The binder covers a surface near the N-terminus of a bacterial 4-carboxymuconolactone decarboxylase, where helices and loops expose methionines and leucines among charged side chains. The binder is a 63-residue helical miniprotein. Every structure and binding outcome here is a computer prediction, and none has been measured.

Target: MAYDADEKTLTAGMQVVEKLGLLAKANPALSDDLRMHTVTALFGTIWTREGLELQERSLITLASLISLNREHELRLHFRGARNLGISKAKIEEVILHLAHYSGWPTAVTANTVLTEVWDEMDGES

Starting binder: MSEKEQIRNRYKLFRRVAKRGPFSPETVREVAEIFLRMLEERGDDDEAVAEAREFLEEVEREQ

The two are predicted to dock like this:
Amino acid sequence: MAYDADEKTLTAGMQVVEKLGLLAKANPALSDDLRMHTVTALFGTIWTREGLELQERSLITLASLISLNREHELRLHFRGARNLGISKAKIEEVILHLAHYSGWPTAVTANTVLTEVWDEMDGES
Amino acid sequence: MSEKEQIRNRYKLFRRVAKRGPFSPETVREVAEIFLRMLEERGDDDEAVAEAREFLEEVEREQ
């Protein structure tokens, strides 16, 4: 049984997509296989596990993307975090924390991207 | 099972999941577009492609 082979997995993955709102802003250059694996394998089987809540998984994802300086994916997941109800202030605490573990320039970049994403989303309201 | 058959089966599964809901039209449209491209490129089943196009048009009309 593959990651995307059954109805339960696809349903769960689409529910996570709905909550995060990521597909509308996804990079159009991604292959359809990678997109489908994201929906089914990642969102349908990992993000749905009981061991961590959606917001906790979002914060962990942000920490990884910030520390690896993956700005495109970080923009998407800042939007996802906001859609899950994570406050800007809480994300700013994550960034400040990571300045001391992943480096100050990394934190400056992340905060710049956070501000840009929040301004963009505020403009969409 | 062949790649073509796998894509068709996944699309049928997606159709059932989408109809059962509740999903926003935006979410349904975006996943439907992925399947349409996969069917066009690798499925080579003209009937399945036509069904996928019609479904996507229906979703777009409901937005």

Each round edits the parent sequence, meaning the best design so far, and is judged against it.

Problem 1. Binder Arg10, in helix 1, has no steady contact with the target. True or false: R10M would cost the binder some of its predicted binding.

Solution. False; predicted binding improves greatly, and R10M enters the parent sequence. Met10 packs on target Tyr3 and Ala5, and binder Gln6 and Met38 also reach that tyrosine. A flexible, nonpolar side chain probably helps settle the target's N-terminal loop against the binder.

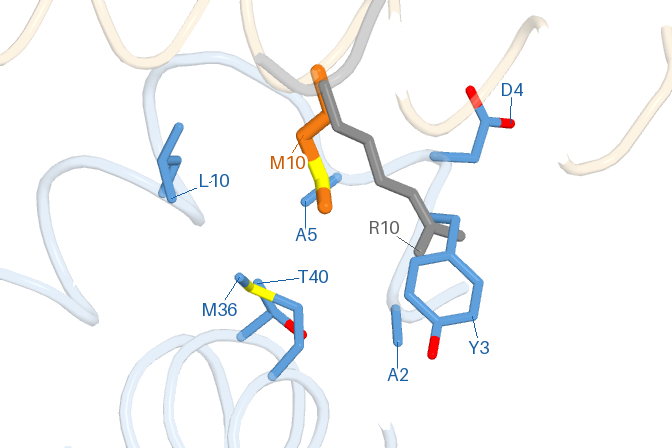
R10M near target Tyr3 and Ala5, with the old side chain gray, the new one orange and target residues blue. Throughout, dashed lines are the polar contacts of just the one model drawn; the discussion ignores those that don't recur across predictions.

Problem 2. Binder Met38, in helix 2, packs on target Tyr3, Asp32 and Met36. Does M38L favour predicted binding or disfavour it?

Solution. Neither, it seems, so the parent sequence stands. Leu38 keeps target Tyr3 and Asp32 but loses Met36. The similarly sized nonpolar residue appears an adequate substitute.

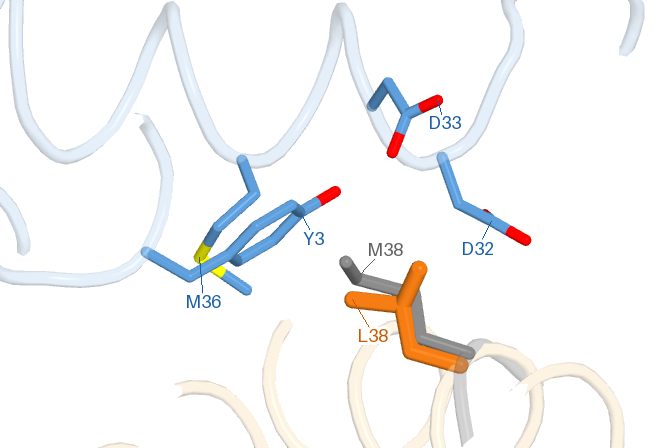
M38L beside target Tyr3, Asp32, Asp33 and Met36.

Problem 3. Binder Phe35, in helix 2, rests on target Met36. Would the F35Y variant be a stronger or a weaker predicted candidate for binding?

Solution. Far weaker, it seems, and it is dropped. No reliable bound arrangement emerges. The added hydroxyl may be hard to accommodate in nonpolar surroundings.

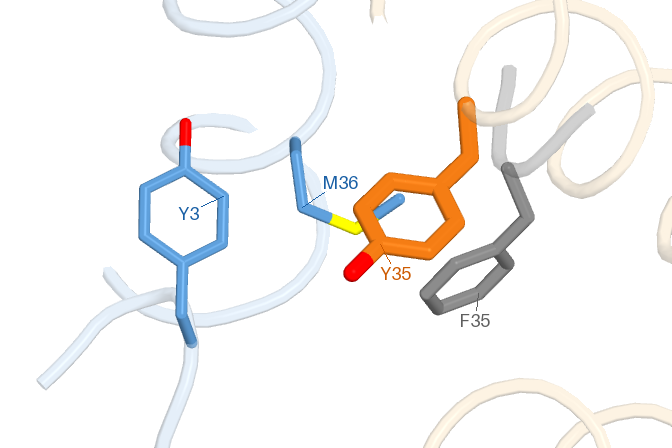
F35Y, overlaid on the parent's pose, near target Tyr3 and Met36.

Problem 4. Binder Arg37, in helix 2, packs against target Asp32 and forms a salt bridge with it, while lying near target Arg35. Characterise the predicted binding outcome of R37E.

Solution. Greatly impaired binding is predicted, and the edit is rejected. The binder cannot be placed with confidence. Attraction to target Asp32 would become repulsion, which likely outweighs any benefit near target Arg35.

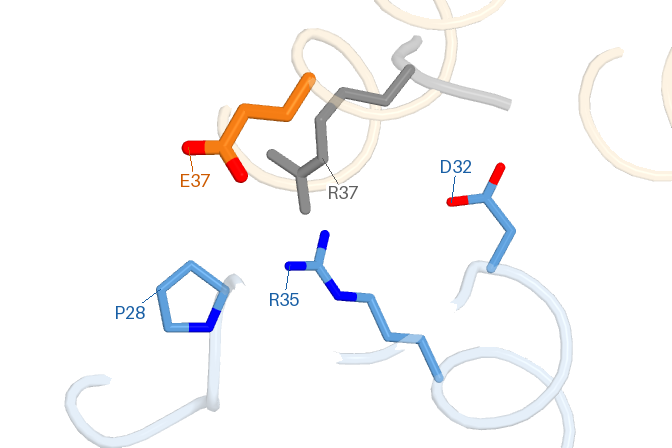
R37E beside target Asp32 and Arg35.

Problem 5. Binder Gln6, in helix 1, touches target Tyr3, and binder Phe23, in the loop between the helices, lies on target Met14 and Gln15. Could you tell me whether Q6L with F23Y improves predicted affinity?

Solution. No, predicted affinity drops sharply, and neither edit is kept. The complex takes no dependable shape. Losing the amide or adding the hydroxyl could be responsible; this round cannot separate them.

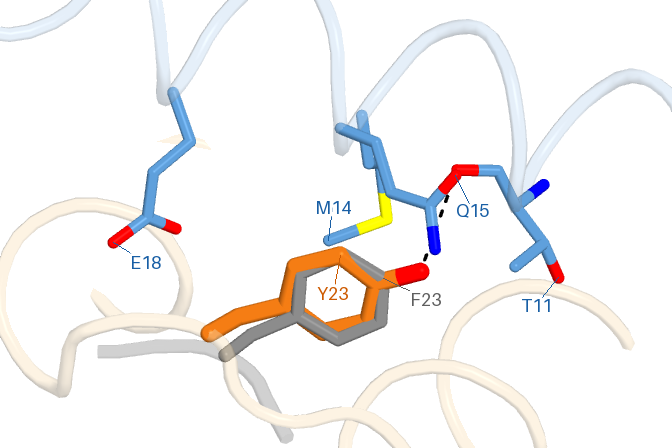
F23Y near target Met14, Gln15 and Glu18.

Problem 6. Binder Phe23 still lies on target Met14 and Gln15. True or false: F23V would cost the binder some predicted binding.

Solution. False; it gains predicted binding, and F23V joins the parent sequence. Val23 keeps both contacts and adds target Glu18. Binder Pro22 now meets target Thr11, binder Val31 meets target Met14, and binder Gln6 hydrogen-bonds to the target's Tyr3 backbone. The smaller side chain may let the loop sit closer.

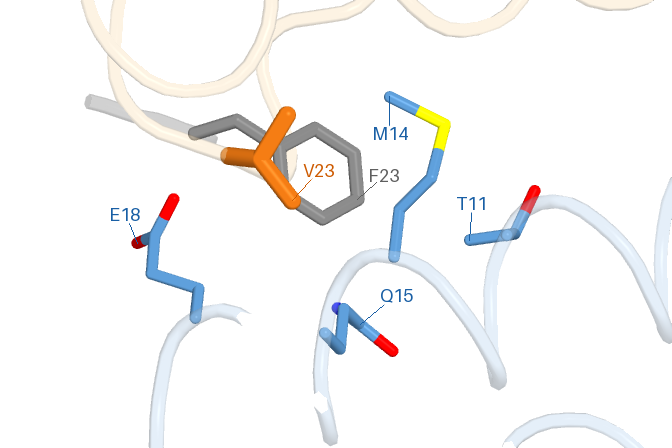
F23V beside target Thr11, Met14, Gln15 and Glu18.

Problem 7. Binder Ile7, in helix 1, packs on target Tyr3, and binder Met38 on target Tyr3, Asp32 and Met36. Does I7M with M38R favour predicted binding or disfavour it?

Solution. It strongly disfavours it, and both are discarded. Arg38 keeps the old contacts and adds a salt bridge to target Asp33, but Met7 only grazes target Tyr3, and binder Met10 loses target Ala5 and Met36. Either edit might disturb this nonpolar cluster.

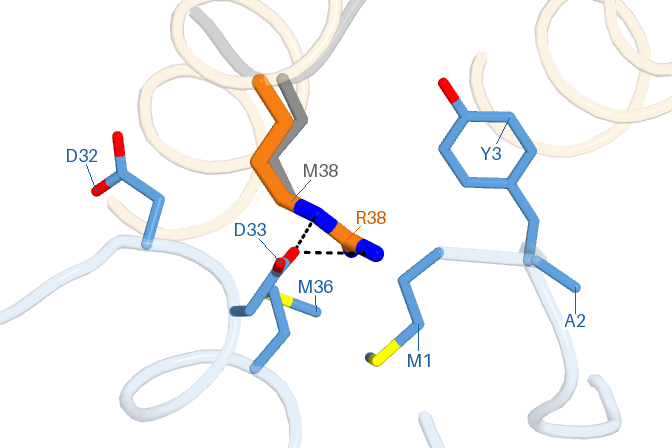
M38R among target Tyr3, Asp32, Asp33 and Met36.

Problem 8. Binder Val17, in helix 1, touches target Glu7 and Thr11, while binder Met38 touches target Tyr3, Asp32 and Met36. Would V17I with M38L make a stronger or a weaker predicted candidate?

Solution. Stronger, it seems, and both enter the parent sequence. Ile17 extends to target Leu10 and Met14, and Leu38 adds target Asp33. M38L was neutral earlier, which hints that isoleucine's extra carbon fills useful space, but the parent has changed since, so credit stays with the pair.

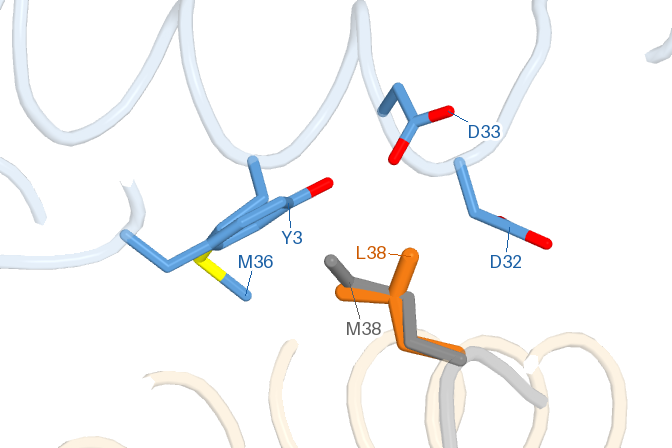
M38L with target Tyr3, Asp32, Asp33 and Met36.

Problem 9. Binder Phe35 contacts target Met36 in this parent sequence too. Characterise the predicted outcome of F35Y here.

Solution. Predicted binding is again greatly impaired, so Phe35 stays. Tyr35 trades target Met36 for Tyr3, while binder Glu3 and Gln6 lose that tyrosine. The hydroxyl plausibly disrupts the packing around it.

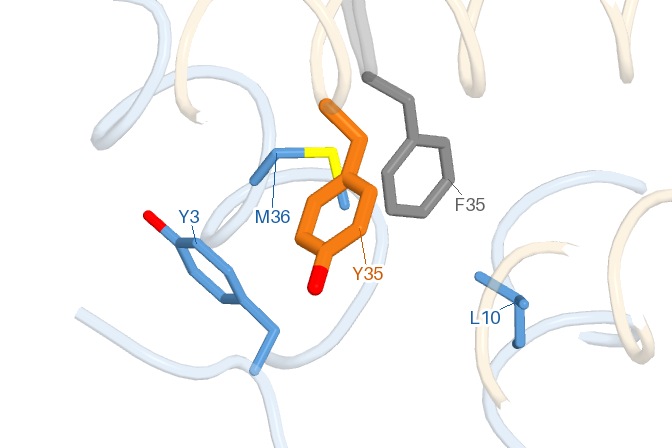
F35Y near target Tyr3, Leu10 and Met36.

Problem 10. Binder Val31, in helix 2, packs on target Met14. Please say whether V31F improves predicted affinity.

Solution. No, predicted affinity is about steady, and the edit is not adopted. Phe31 keeps target Met14 and reaches Met36 and Val39, but binder Met10 loses target Met36 and binder Thr27 loses target Met14. There seems to be room for a ring, with gains and losses cancelling.

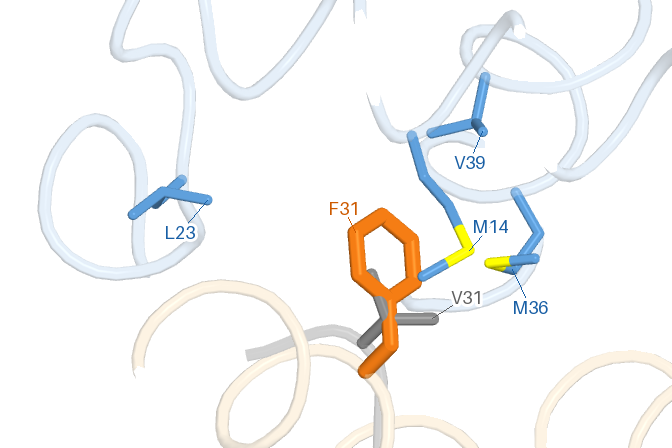
V31F among target Met14, Leu23, Met36 and Val39.

Problem 11. Binder Ile7 rests on target Tyr3. True or false: I7K would cost the binder some predicted binding.

Solution. True, much predicted binding is lost, and Ile7 stays. Lys7 merely brushes target Met1; binder Glu3 and Met10 also lose target Tyr3. A flexible, charged residue probably supports the aromatic ring poorly.

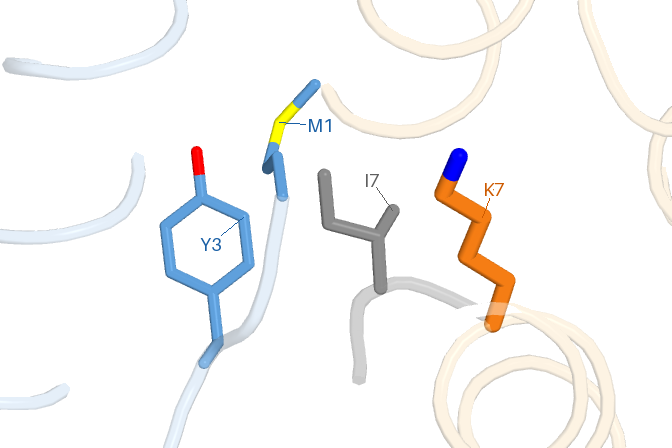
I7K near target Met1 and Tyr3.

Problem 12. Binder Val23, in the loop, contacts target Met14, Gln15 and Glu18. Does V23R favour predicted binding or disfavour it?

Solution. It disfavours it heavily and is set aside. No trustworthy complex is predicted. Despite target Glu18 nearby, a long, charged side chain seems ill suited to a site that prefers valine to phenylalanine.

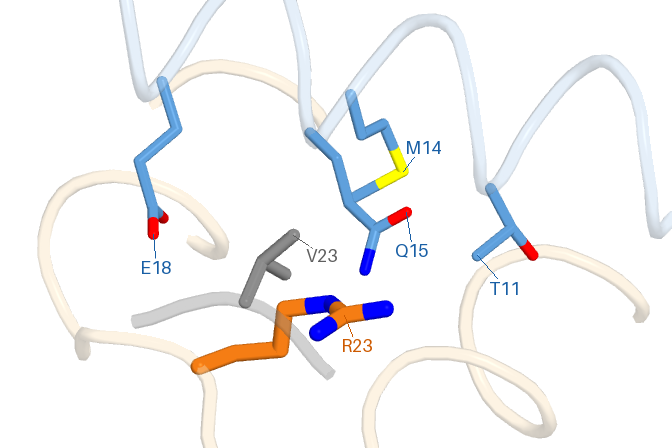
V23R, overlaid on the parent's pose, near target Met14, Gln15 and Glu18.

Problem 13. Binder Met10 packs on target Tyr3, Ala5 and Met36. Would M10I be a stronger or a weaker predicted candidate?

Solution. Much weaker, it seems, so Met10 remains. Ile10 makes no lasting target contact, and binder Glu3 and Gln6 lose target Tyr3. Isoleucine is nonpolar but shorter, and arginine was long but charged, so the site apparently needs both reach and nonpolar character.

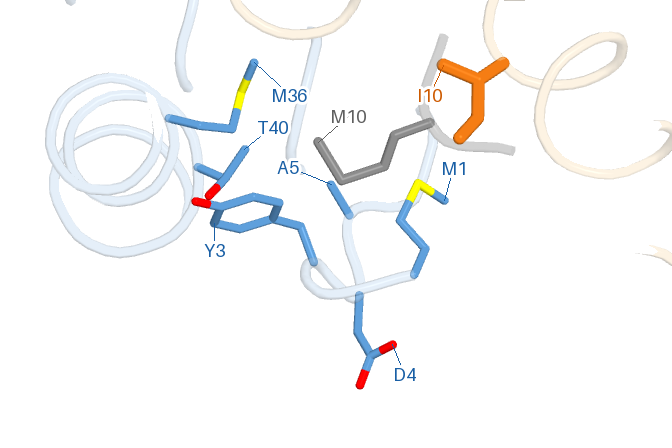
M10I near target Tyr3, Ala5 and Met36.

Problem 14. Binder Ile7 touches target Tyr3, and binder Ser24, in the loop, hydrogen-bonds to target Glu18 through backbone and side chain. Characterise the predicted outcome of I7V with S24K.

Solution. Severely impaired binding is predicted, and neither is kept. Val7 falls short of the target. Lys24 packs on target Glu18 and keeps the backbone bond, but loses the side-chain bond. Either loss could explain the result.

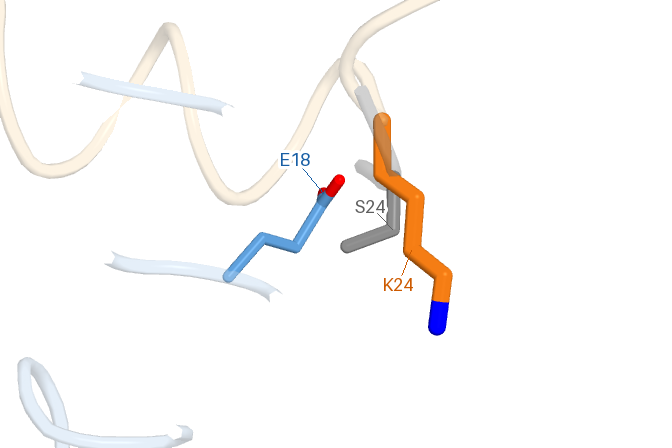
S24K beside target Glu18.

Problem 15. Binder Glu30, in helix 2, lies against target Leu23 and Ala24. I'd be obliged to know whether E30R improves predicted affinity.

Solution. No, predicted affinity falls steeply, and Glu30 stays. The binder's placement becomes uncertain. The old contacts do not explain this, though positive charge near target Lys25 and Arg35 may contribute.

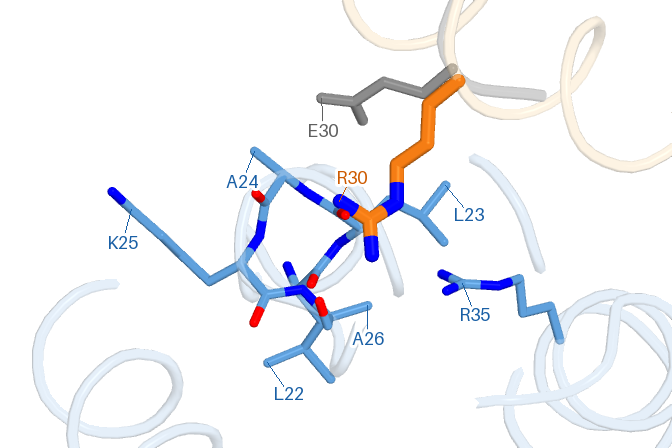
E30R, overlaid on the parent's pose, near target Leu23, Ala24, Lys25 and Arg35.

Problem 16. Binder Leu38 packs on target Tyr3, Asp32, Asp33 and Met36. True or false: L38I would cost the binder some predicted binding.

Solution. True, predicted binding declines, and Leu38 is retained. Ile38 loses target Asp33 but keeps the rest. Branching next to the backbone may fit this helical site less well than leucine or methionine does.

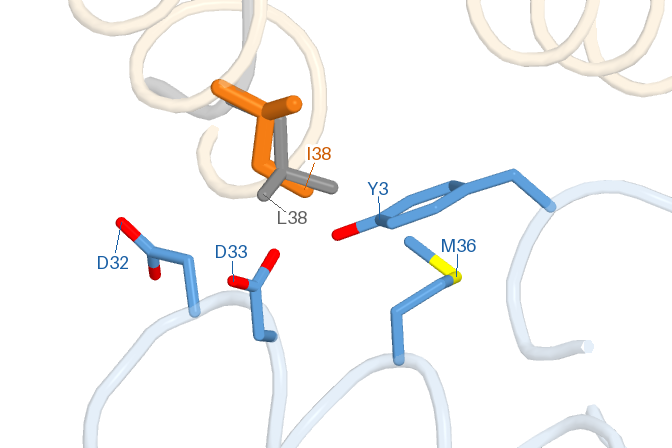
L38I among target Tyr3, Asp32, Asp33 and Met36.

Problem 17. Binder Ile17 contacts target Glu7, Leu10, Thr11 and Met14. Does I17L favour predicted binding or disfavour it?

Solution. It greatly disfavours it and is rejected. Leu17 loses target Met14, as does binder Thr27, and binder Arg20 loses its hydrogen bond to target Thr11. Here branching next to the backbone, shared by valine and isoleucine, seems to fit better.

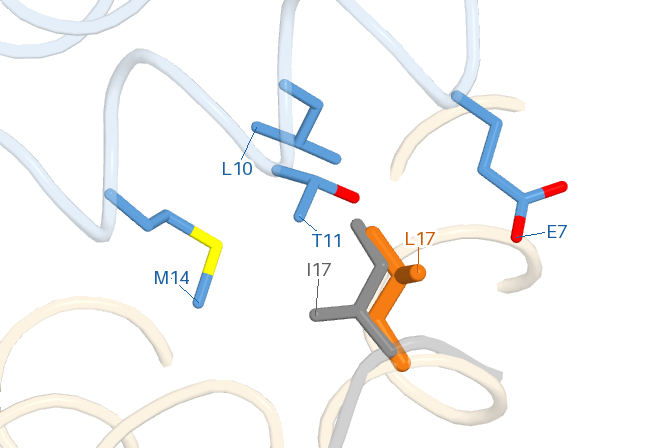
I17L beside target Glu7, Leu10, Thr11 and Met14.

Problem 18. Binder Arg16, in helix 1, forms a salt bridge with target Glu7. Would R16H be a stronger or a weaker predicted candidate?

Solution. Far weaker, it seems, and Arg16 stays. No convincing binding mode is found. Histidine, shorter and mostly uncharged, probably cannot sustain the bridge.

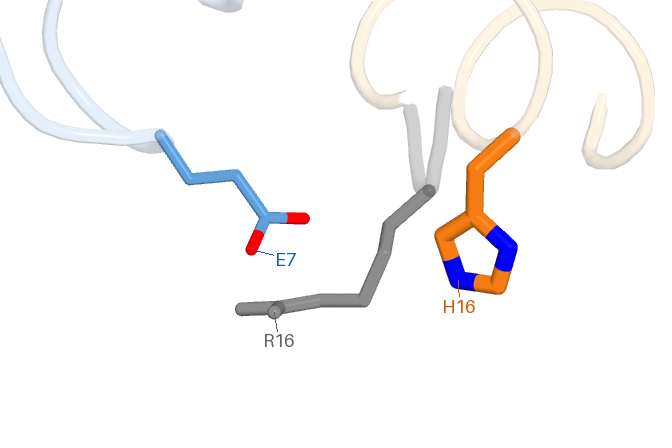
R16H near target Glu7.

Problem 19. Binder Glu41, in helix 2, sits near the like charge of target Asp32. Characterise the predicted outcome of E41N.

Solution. Predicted binding is essentially unchanged, and the parent sequence stands. Asn41 hardly meets target Asp32. The repulsion it removes was probably weak at this edge of the interface.

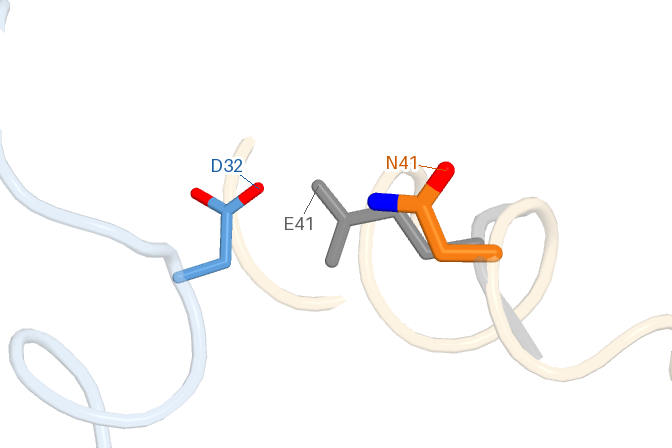
E41N near target Asp32.

The best design comes from round 8. It carries R10M, V17I, F23V and M38L, and its predicted binding is far better than the starting binder's.

Final binder: MSEKEQIRNMYKLFRRIAKRGPVSPETVREVAEIFLRLLEERGDDDEAVAEAREFLEEVEREQ

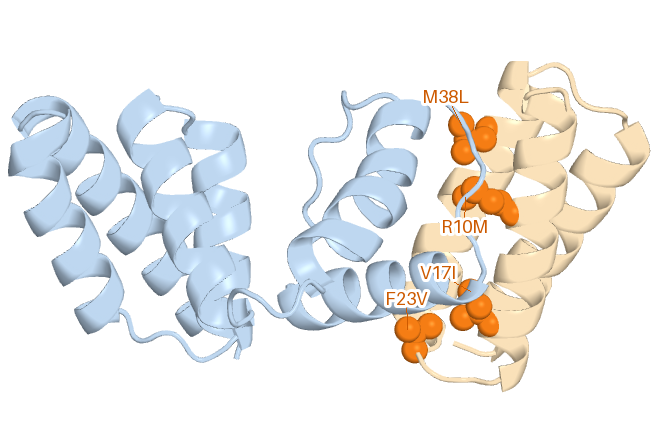
The final complex, with target pale blue, binder pale orange and side chains that differ from the start as orange spheres.

The predictions favour closely fitted nonpolar side chains around target Tyr3 and Met36: binder Ile7, the long Met10, Phe35, and leucine or methionine at 38. Along target Thr11 and Met14, they favour binder Ile17 and the compact Val23, while binder position 31 accepts valine or phenylalanine.

Around this packing, they favour keeping binder Arg16 opposite target Glu7, binder Arg37 opposite target Asp32, and binder Glu30 by target Leu23. Binder Ser24 bonds to target Glu18, though its contribution is not isolated, and binder position 41 tolerates losing its charge.

They argue against positive charge at binder positions 7, 10, 23 and 30, negative charge at 37, histidine at 16 and tyrosine at 35. Even swaps among nonpolar residues, such as M10I, I17L and L38I, lower predicted binding, so shape appears to matter here as well as hydrophobicity.